# Shaping a helical minibinder against MsrB

The surface in question on peptide methionine sulfoxide reductase MsrB is built mostly from loops, with a few strand residues and a little helix. It mixes aromatic side chains, charged groups and backbone available for hydrogen bonding.

Target sequence: MAPKIQKTEAEWKQQLTDEQFRITRKKGTERAFTGAYHDNKAPGTYRCVCCGTPLFSAETKYESGTGWPSFWAPLSESAIRYESDNSFFMRRVEVLCAACDAHLGHVFEDGPRPTGQRYCLNSAALTFEPVAE

Starting binder, 71 residues: DAAYRRRIRRLRLDFIRQLRALLARQKDPEIRQELLDLISAQEGMVNTPAEDEEELRESQRKTIEYFRARQ

Backbone model:
Amino acid sequence: MAPKIQKTEAEWKQQLTDEQFRITRKKGTERAFTGAYHDNKAPGTYRCVCCGTPLFSAETKYESGTGWPSFWAPLSESAIRYESDNSFFMRRVEVLCAACDAHLGHVFEDGPRPTGQRYCLNSAALTFEPVAE
Amino acid sequence: DAAYRRRIRRLRLDFIRQLRALLARQKDPEIRQELLDLISAQEGMVNTPAEDEEELRESQRKTIEYFRARQ
């Protein structure tokens, strides 16, 4: 079981930009086509912006046409956790970093093979570590 | 069912249009951000199926009422 990372809101706010904080700690959503990674095709690993946990591989990233980075699977099921999200009278499944509870985005069942899943994430919740030369 | 999916897509597009109309009239910066976030979420779901059309319509209605009350 991975250790839980806990910080106060003040500590997270000091560490994160205003937008990163709004998205990861206050469950915001970035605007479509404005994030750093919606069209990133480089190989590498996407990590939690808050705690650095590896969450997604470029190998599962695909072009969904939505304007957000989209993945058909996480690196491992233990890297993320899920919560029901009924905000705005909608039923969605929230995707969070399992280590620090950062809000990452949502998962939908309209994704491609092999999983049929679309992990639709905020770029501001992620950092990208390209494959080393 | 293709006809059902087309109907759901149309409901979602009409909802986005209504939310943008509410945004255009809203002056409170916090409520404006809520609307922007919701519009973004809906744009990401335009082609997403719904389990129950009546539930979707009721959800959309309640949401519109929520934002109208905060005008």
């Amino acid at each position: 079981m991975a250790p839980k990372i806990q910080k106060t809101e003040a500590e997270w706010k000091q560490q994160l930009t205003d937008e990163q904080f709004r998205i990861t700690r206050k469950k915001g959503t970035e605007r479509a086509f404005t994030g750093a990674y919606h069209d990133n095709k480089a190989p590498g690993t996407y990590r939690c912006v808050c705690c650095g946990t590896p969450l997604f591989s470029a190998e599962t990233k695909y072009e969904s046409g939505t304007g957000w980075p989209s993945f058909w699977a996480p690196l491992s099921e233990s890297a993320i956790r899920y919560e029901s999200d009924n905000s705005f009278f909608m039923r969605r499944v929230e995707v969070l970093c399992a280590a620090c509870d950062a809000h990452l985005g949502h998962v939908f069942e309209d994704g491609p093979r092999p999983t049929g899943q679309r992990y639709c994430l905020n770029s501001a919740a992620l950092t990208f570590e390209p494959v080393a030369e | 069912d293709a006809a059902y999916r087309r109907r759901i897509r149309r409901l979602r597009l009409d909802f986005i249009r209504q939310l943008r109309a509410l945004l255009a009239r809203q002056k409170d910066p916090e409520i404006r951000q809520e609307l922007l976030d919701l519009i973004s979420a809906q744009e990401g779901m335009v082609n997403t199926p719904a389990e129950d059309e009546e539930e979707l319509r009721e959800s959309q209605r309640k949401t519109i009422e929520y934002f109208r009350a905060r005008q």

Every structure and binding effect here comes from computation, and none has been measured. Each mutant is compared with the baseline, the best design so far. Edits always refer to the binder, and their contact partners to the target. The starting design cannot be placed reliably on MsrB, so its residues have no assignable contacts.

## 1. p.Glu34Pro and p.Leu36Met

Both edits fall in helix 2, trading an acid for proline and a branched hydrophobe for a flexible one. Predicted affinity is about the same. Proline usually strains a helix, but with the pose still unresolved, no cost can be traced.

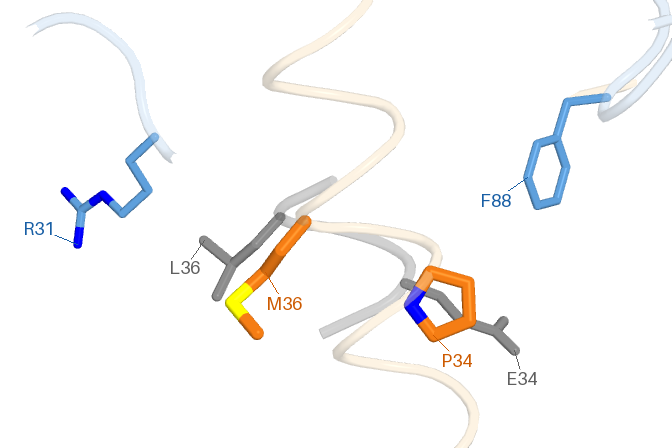
Edits p.Glu34Pro and p.Leu36Met with target Arg31 and Phe88, showing old side chains in gray, new ones in orange and target residues in blue. Here and below, any dashes link polar atoms that lie close in one sampled model; a bond that most other predictions lack is treated as absent in the text.

## 2. p.Glu34Leu, p.Lys62Arg and p.Thr63Arg

Helix 2 loses an acid, while helix 3 takes two adjacent arginines. The predicted effect is negative. The mutant adds net positive charge, but there is no dependable pose to show whether that matters.

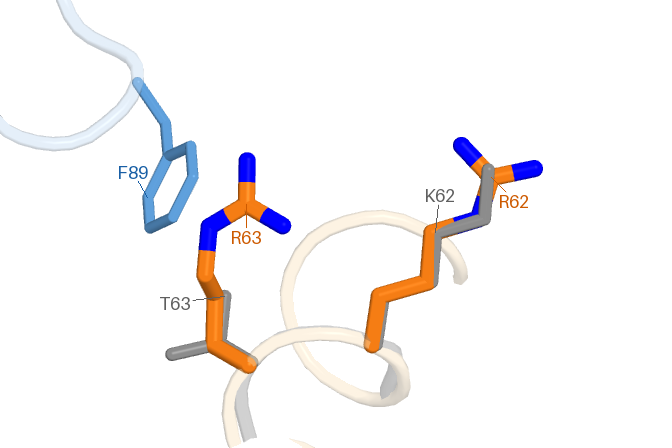
Edits p.Thr63Arg and p.Lys62Arg with target Phe89, the old binder overlaid on the new pose.

## 3. p.Met45Trp, p.Glu51Trp and p.Thr63Phe

Large aromatics enter helix 2, the following loop and helix 3. The result is a predicted loss. Rings can bury considerable surface given a matching hollow, but these yield no settled binding mode.

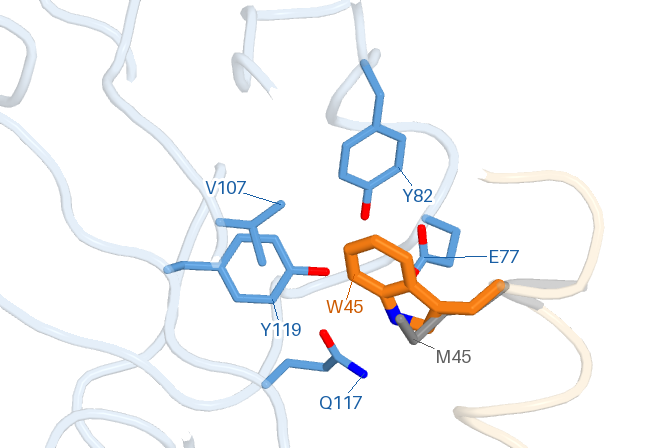
Edit p.Met45Trp with target Glu77, Tyr82, Val107, Gln117 and Tyr119, the old binder overlaid on the new pose.

## 4. p.Gln33Leu, p.Leu36Phe and p.Glu51Asp

Helix 2 becomes more hydrophobic, and the loop acid shortens by one carbon. Predicted affinity hardly moves, and the binder's placement stays uncertain.

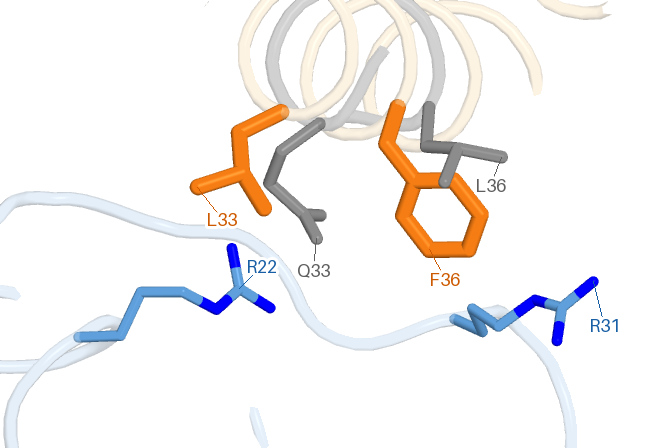
Edits p.Leu36Phe and p.Gln33Leu with target Arg22 and Arg31.

## 5. p.Glu34Ala, p.Leu38Asn and p.Glu55Leu

Two acids disappear, one from each of helices 2 and 3, and Leu38 turns polar. Predicted affinity is lower. Without a trustworthy pose, the lost charges and the lost hydrophobe are equally possible causes.

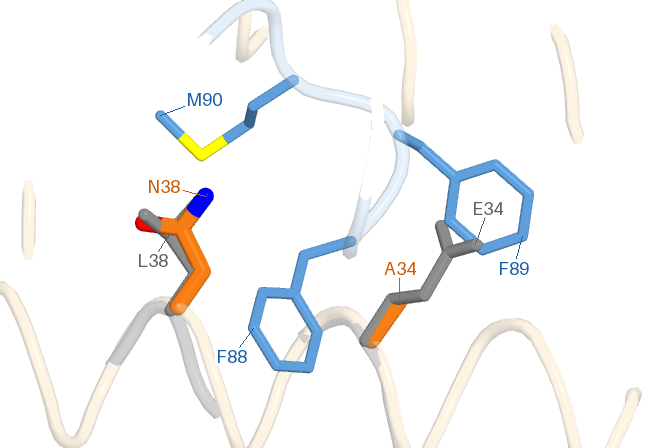
Edits p.Leu38Asn and p.Glu34Ala with target Phe88, Phe89 and Met90, the old binder overlaid on the new pose.

## 6. p.Ala41Ile and p.Phe67Tyr

A methyl in helix 2 grows into a branched side chain, and a ring in helix 3 acquires a hydroxyl. The predicted effect is neutral. Contacts can now be read, however: Ile41 rests against Thr29 and Phe88, and Tyr67 grazes Phe88. They bring no clear advantage, so neither edit is kept.

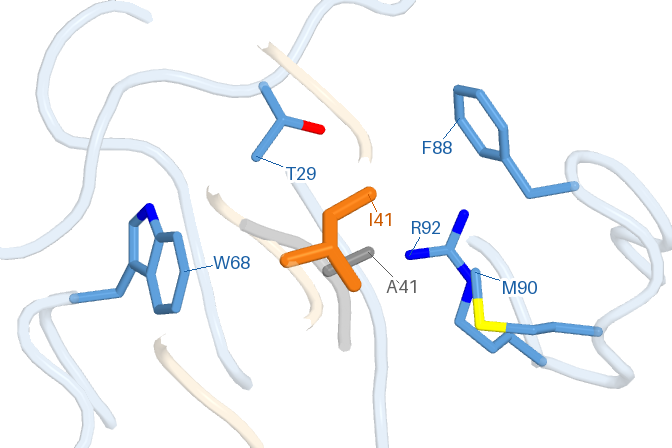
Edit p.Ala41Ile with target Thr29, Trp68, Phe88, Met90 and Arg92.

## 7. p.Ala41Gln and p.Gln42Phe

Neighboring positions in helix 2 receive an amide and an aromatic ring. There is no appreciable predicted change, and neither side chain can be assigned a partner.

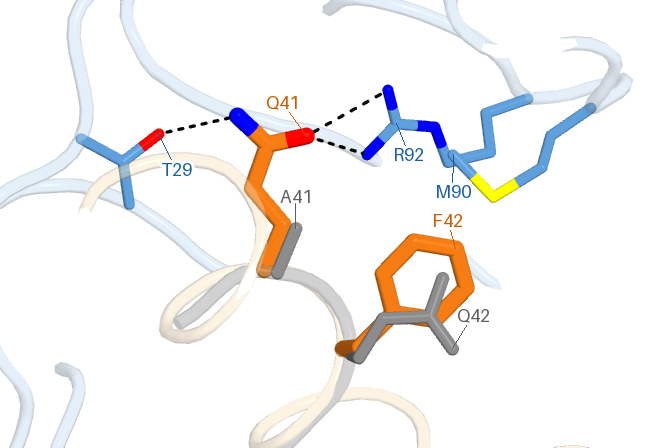
Edits p.Ala41Gln and p.Gln42Phe with target Thr29, Met90 and Arg92.

## 8. p.Leu36Val, p.Leu38Met and p.Lys62Gln

Two helix 2 leucines change shape but stay nonpolar, and helix 3 loses a positive charge. Predicted affinity stays level. These mild edits leave the docking ambiguous.

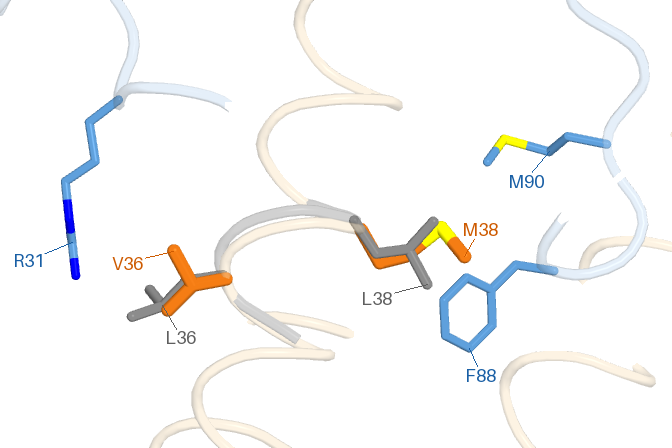
Edits p.Leu38Met and p.Leu36Val with target Arg31, Phe88 and Met90.

## 9. p.Met45Phe and p.Lys62His

Rings replace flexible side chains in helices 2 and 3. This gives a predicted loss, with no reliable contacts to explain it. Both mutants with an aromatic at 45 have fared worse, though each carries other edits.

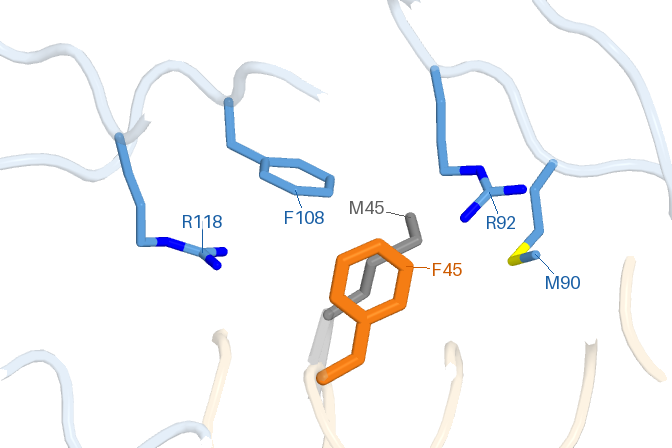
Edit p.Met45Phe with target Met90, Arg92, Phe108 and Arg118.

## 10. p.Asp37Val, p.Ala41Arg and p.Gly44Ser

Along one face of helix 2, an acid goes, a base arrives and glycine gains a side chain. The predicted effect is negative. Altered charge or crowding could be responsible, but the pose is too uncertain to say.

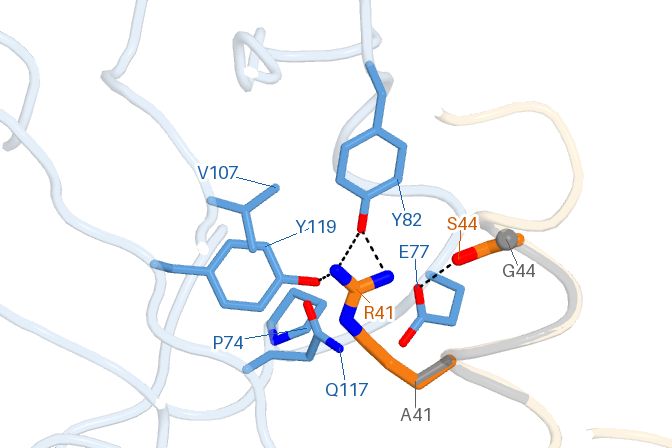
Edits p.Ala41Arg and p.Gly44Ser with target Pro74, Glu77, Tyr82, Val107, Gln117 and Tyr119, the old binder overlaid on the new pose.

## 11. p.Glu34Ile and p.Glu51Ile

Isoleucine replaces glutamate in both helix 2 and the loop. Predicted affinity is essentially unchanged. Ile34 leans on Phe88, while Ile51 finds no consistent partner. Reaching that ring with a hydrophobe seems insufficient by itself.

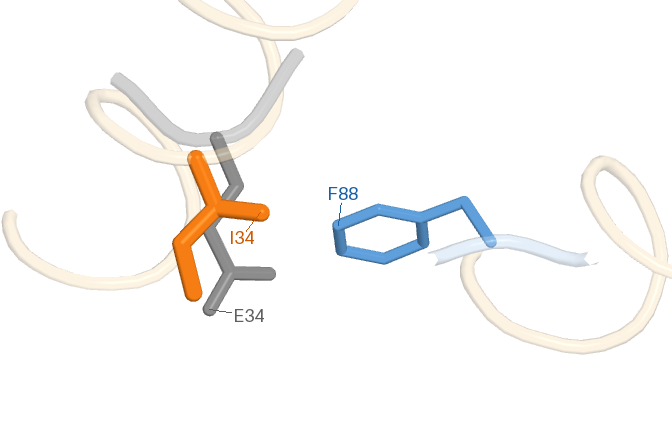
Edit p.Glu34Ile with target Phe88.

## 12. p.Gln33Arg, p.Ser40Gln and p.Glu51Asn

Helix 2 gains two longer polar side chains, and the loop acid becomes an amide. The predicted effect is again neutral, with no well-defined pose. The starting design remains the baseline.

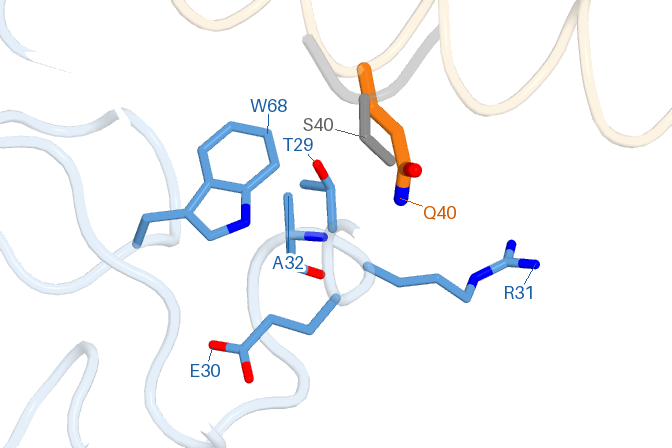
Edit p.Ser40Gln with target Thr29, Glu30, Arg31, Ala32 and Trp68.

## 13. p.Leu56Val and p.Thr63Asn

In helix 3, a leucine shrinks and a threonine gives way to an amide, neither having had an assignable contact. The result is a large predicted gain, and this mutant becomes the baseline.

Asn63 hydrogen-bonds to the backbone of Phe88 and nestles against Phe88 and Phe89. A short amide suits such a loop, satisfying its backbone while staying close to the rings, and may fix the binder's register. Val56 makes no lasting target contact but could act through the binder's own fold, so the credit cannot be divided.

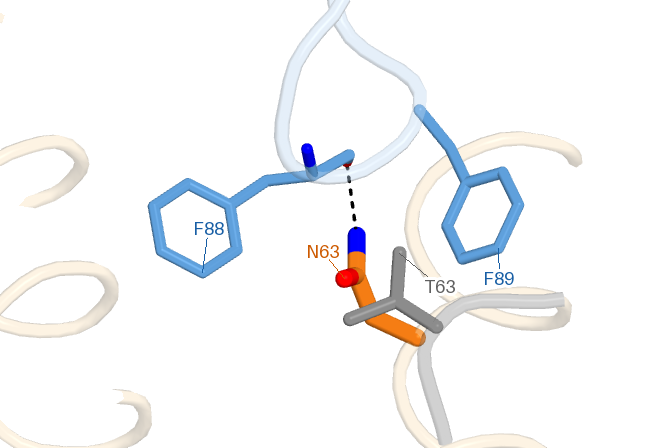
Edit p.Thr63Asn with target Phe88 and Phe89.

## 14. p.Ala41Glu, p.Asn63Phe and p.Phe67Ile

In the new baseline, Ala41 just brushes Met90 and Arg92, Asn63 holds the Phe88 backbone and both rings, and Phe67 lightly touches Phe88. Predicted affinity is far lower with the three replaced.

Glu41 looks well connected, hydrogen-bonding to Thr29, contacting Thr29 and Phe88 and forming a salt bridge with Arg92. Phe63 still meets both rings but cannot make the backbone hydrogen bond, and Ile67 has no steady partner. Elsewhere, binder Tyr66 picks up Phe89, while Leu38, Ser40 and Glu43 lose Met90, Thr29 and Trp68, respectively. The missing hydrogen bond is a plausible cause, although the cost of partly burying Glu41 may contribute.

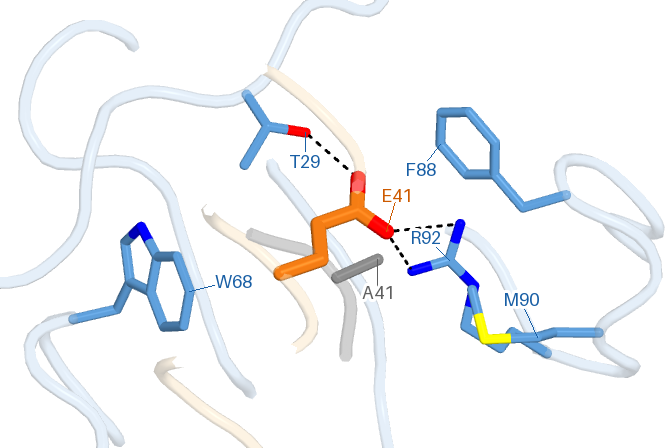
Edit p.Ala41Glu with target Thr29, Trp68, Phe88, Met90 and Arg92.

## 15. p.Thr48Leu and p.Lys62Leu

Thr48, in the binder's loop, lies against Asp110 and hydrogen-bonds to it and to Arg118. Lys62 in helix 3 rests on Phe89. Making both leucine has a negative predicted effect, and the baseline stands.

Leu62 keeps the Phe89 contact, whereas Leu48 gives up both hydrogen bonds and touches Thr66 instead. Removing a hydroxyl from beside two charged groups is the likelier explanation.

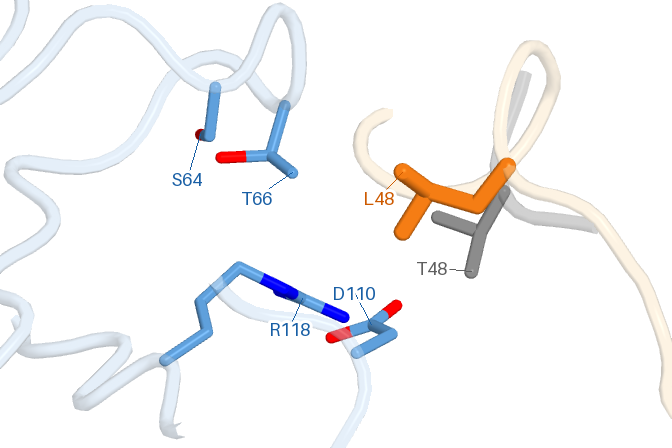
Edit p.Thr48Leu with target Ser64, Thr66, Asp110 and Arg118, the old binder overlaid on the new pose.

## 16. p.Ala41Ile, p.Met45Glu and p.Lys62Leu

In helix 2, Ala41 only skims Met90 and Arg92, and Met45 sits against Phe108; in helix 3, Lys62 lies on Phe89. Predicted affinity is much higher, and all three edits are carried forward.

Ile41 fits against Thr29, Phe88 and Met90, Glu45 contacts Trp68 and forms a salt bridge with Arg118, and Leu62 retains Phe89. Binder Asp37 trades Phe88 for contact with Thr29 and a hydrogen bond to its backbone. Ser40 leaves Thr29 to bond with the Glu30 backbone, and Leu38 loses Met90.

Fuller nonpolar packing and a matched charge probably work together. Ile41 appeared in neutral mutant 6 and Leu62 in unfavorable mutant 15, so their value may depend on the accompanying residues. Glu45 is never tested alone.

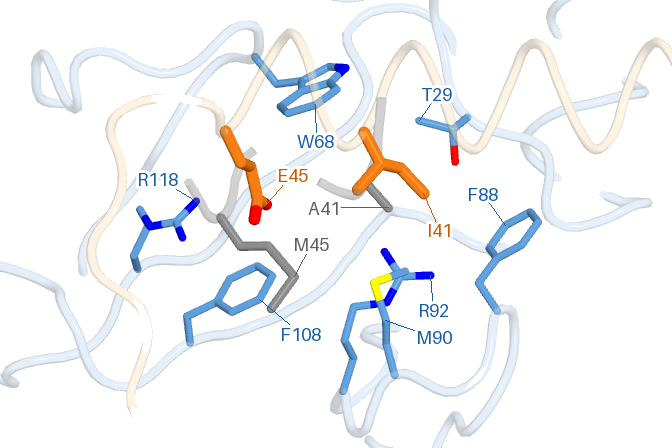
Edits p.Met45Glu and p.Ala41Ile with target Thr29, Trp68, Phe88, Met90, Arg92, Phe108 and Arg118.

## What the predictions favor on MsrB

Mutant 16 is the best design overall, with a confidently modelled interface and far higher predicted affinity than the start. It carries p.Ala41Ile, p.Met45Glu, p.Leu56Val, p.Lys62Leu and p.Thr63Asn.

Final sequence: DAAYRRRIRRLRLDFIRQLRALLARQKDPEIRQELLDLISIQEGEVNTPAEDEEEVRESQRLNIEYFRARQ

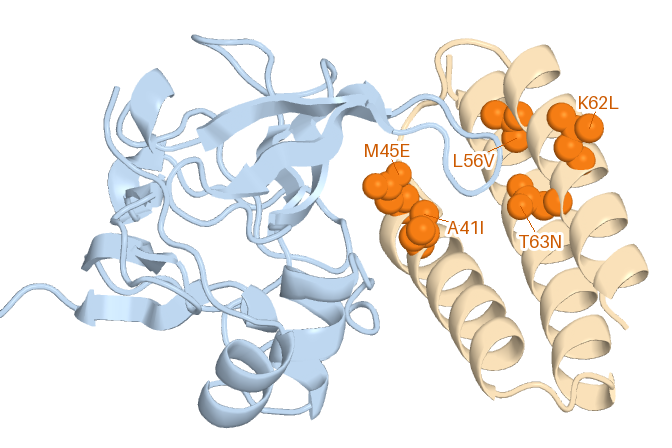
The final complex, with the target in pale blue, the binder in pale orange and side chains that differ from the start as orange spheres.

The predictions favor covering the target's Phe88–Met90 loop while hydrogen-bonding to its backbone. Binder Leu38, Ile41 and Phe67 supply nonpolar surface for Phe88, and Leu62 and Tyr66 do so for Phe89. Short polar residues, Ser59 and Asn63, engage the backbone.

Around that center, the model pairs binder acids with target arginines: Asp37 with Arg22, Glu45 with Arg118 and Glu55 with Arg91. Small residues let helix 2 approach other loops, with Ser40 bonding to the backbone of Glu30 and Ala32, and Gly44 pairing backbone to backbone with Gly67.

The predictions disfavor mutants with arginine or phenylalanine at binder position 63, a charge at 41, an aromatic at 45 or leucine at 48. Each warning comes from combined edits and is therefore provisional. Extra hydrophobic bulk is most promising where it meets the target's nonpolar patch and leaves the backbone hydrogen bonds intact.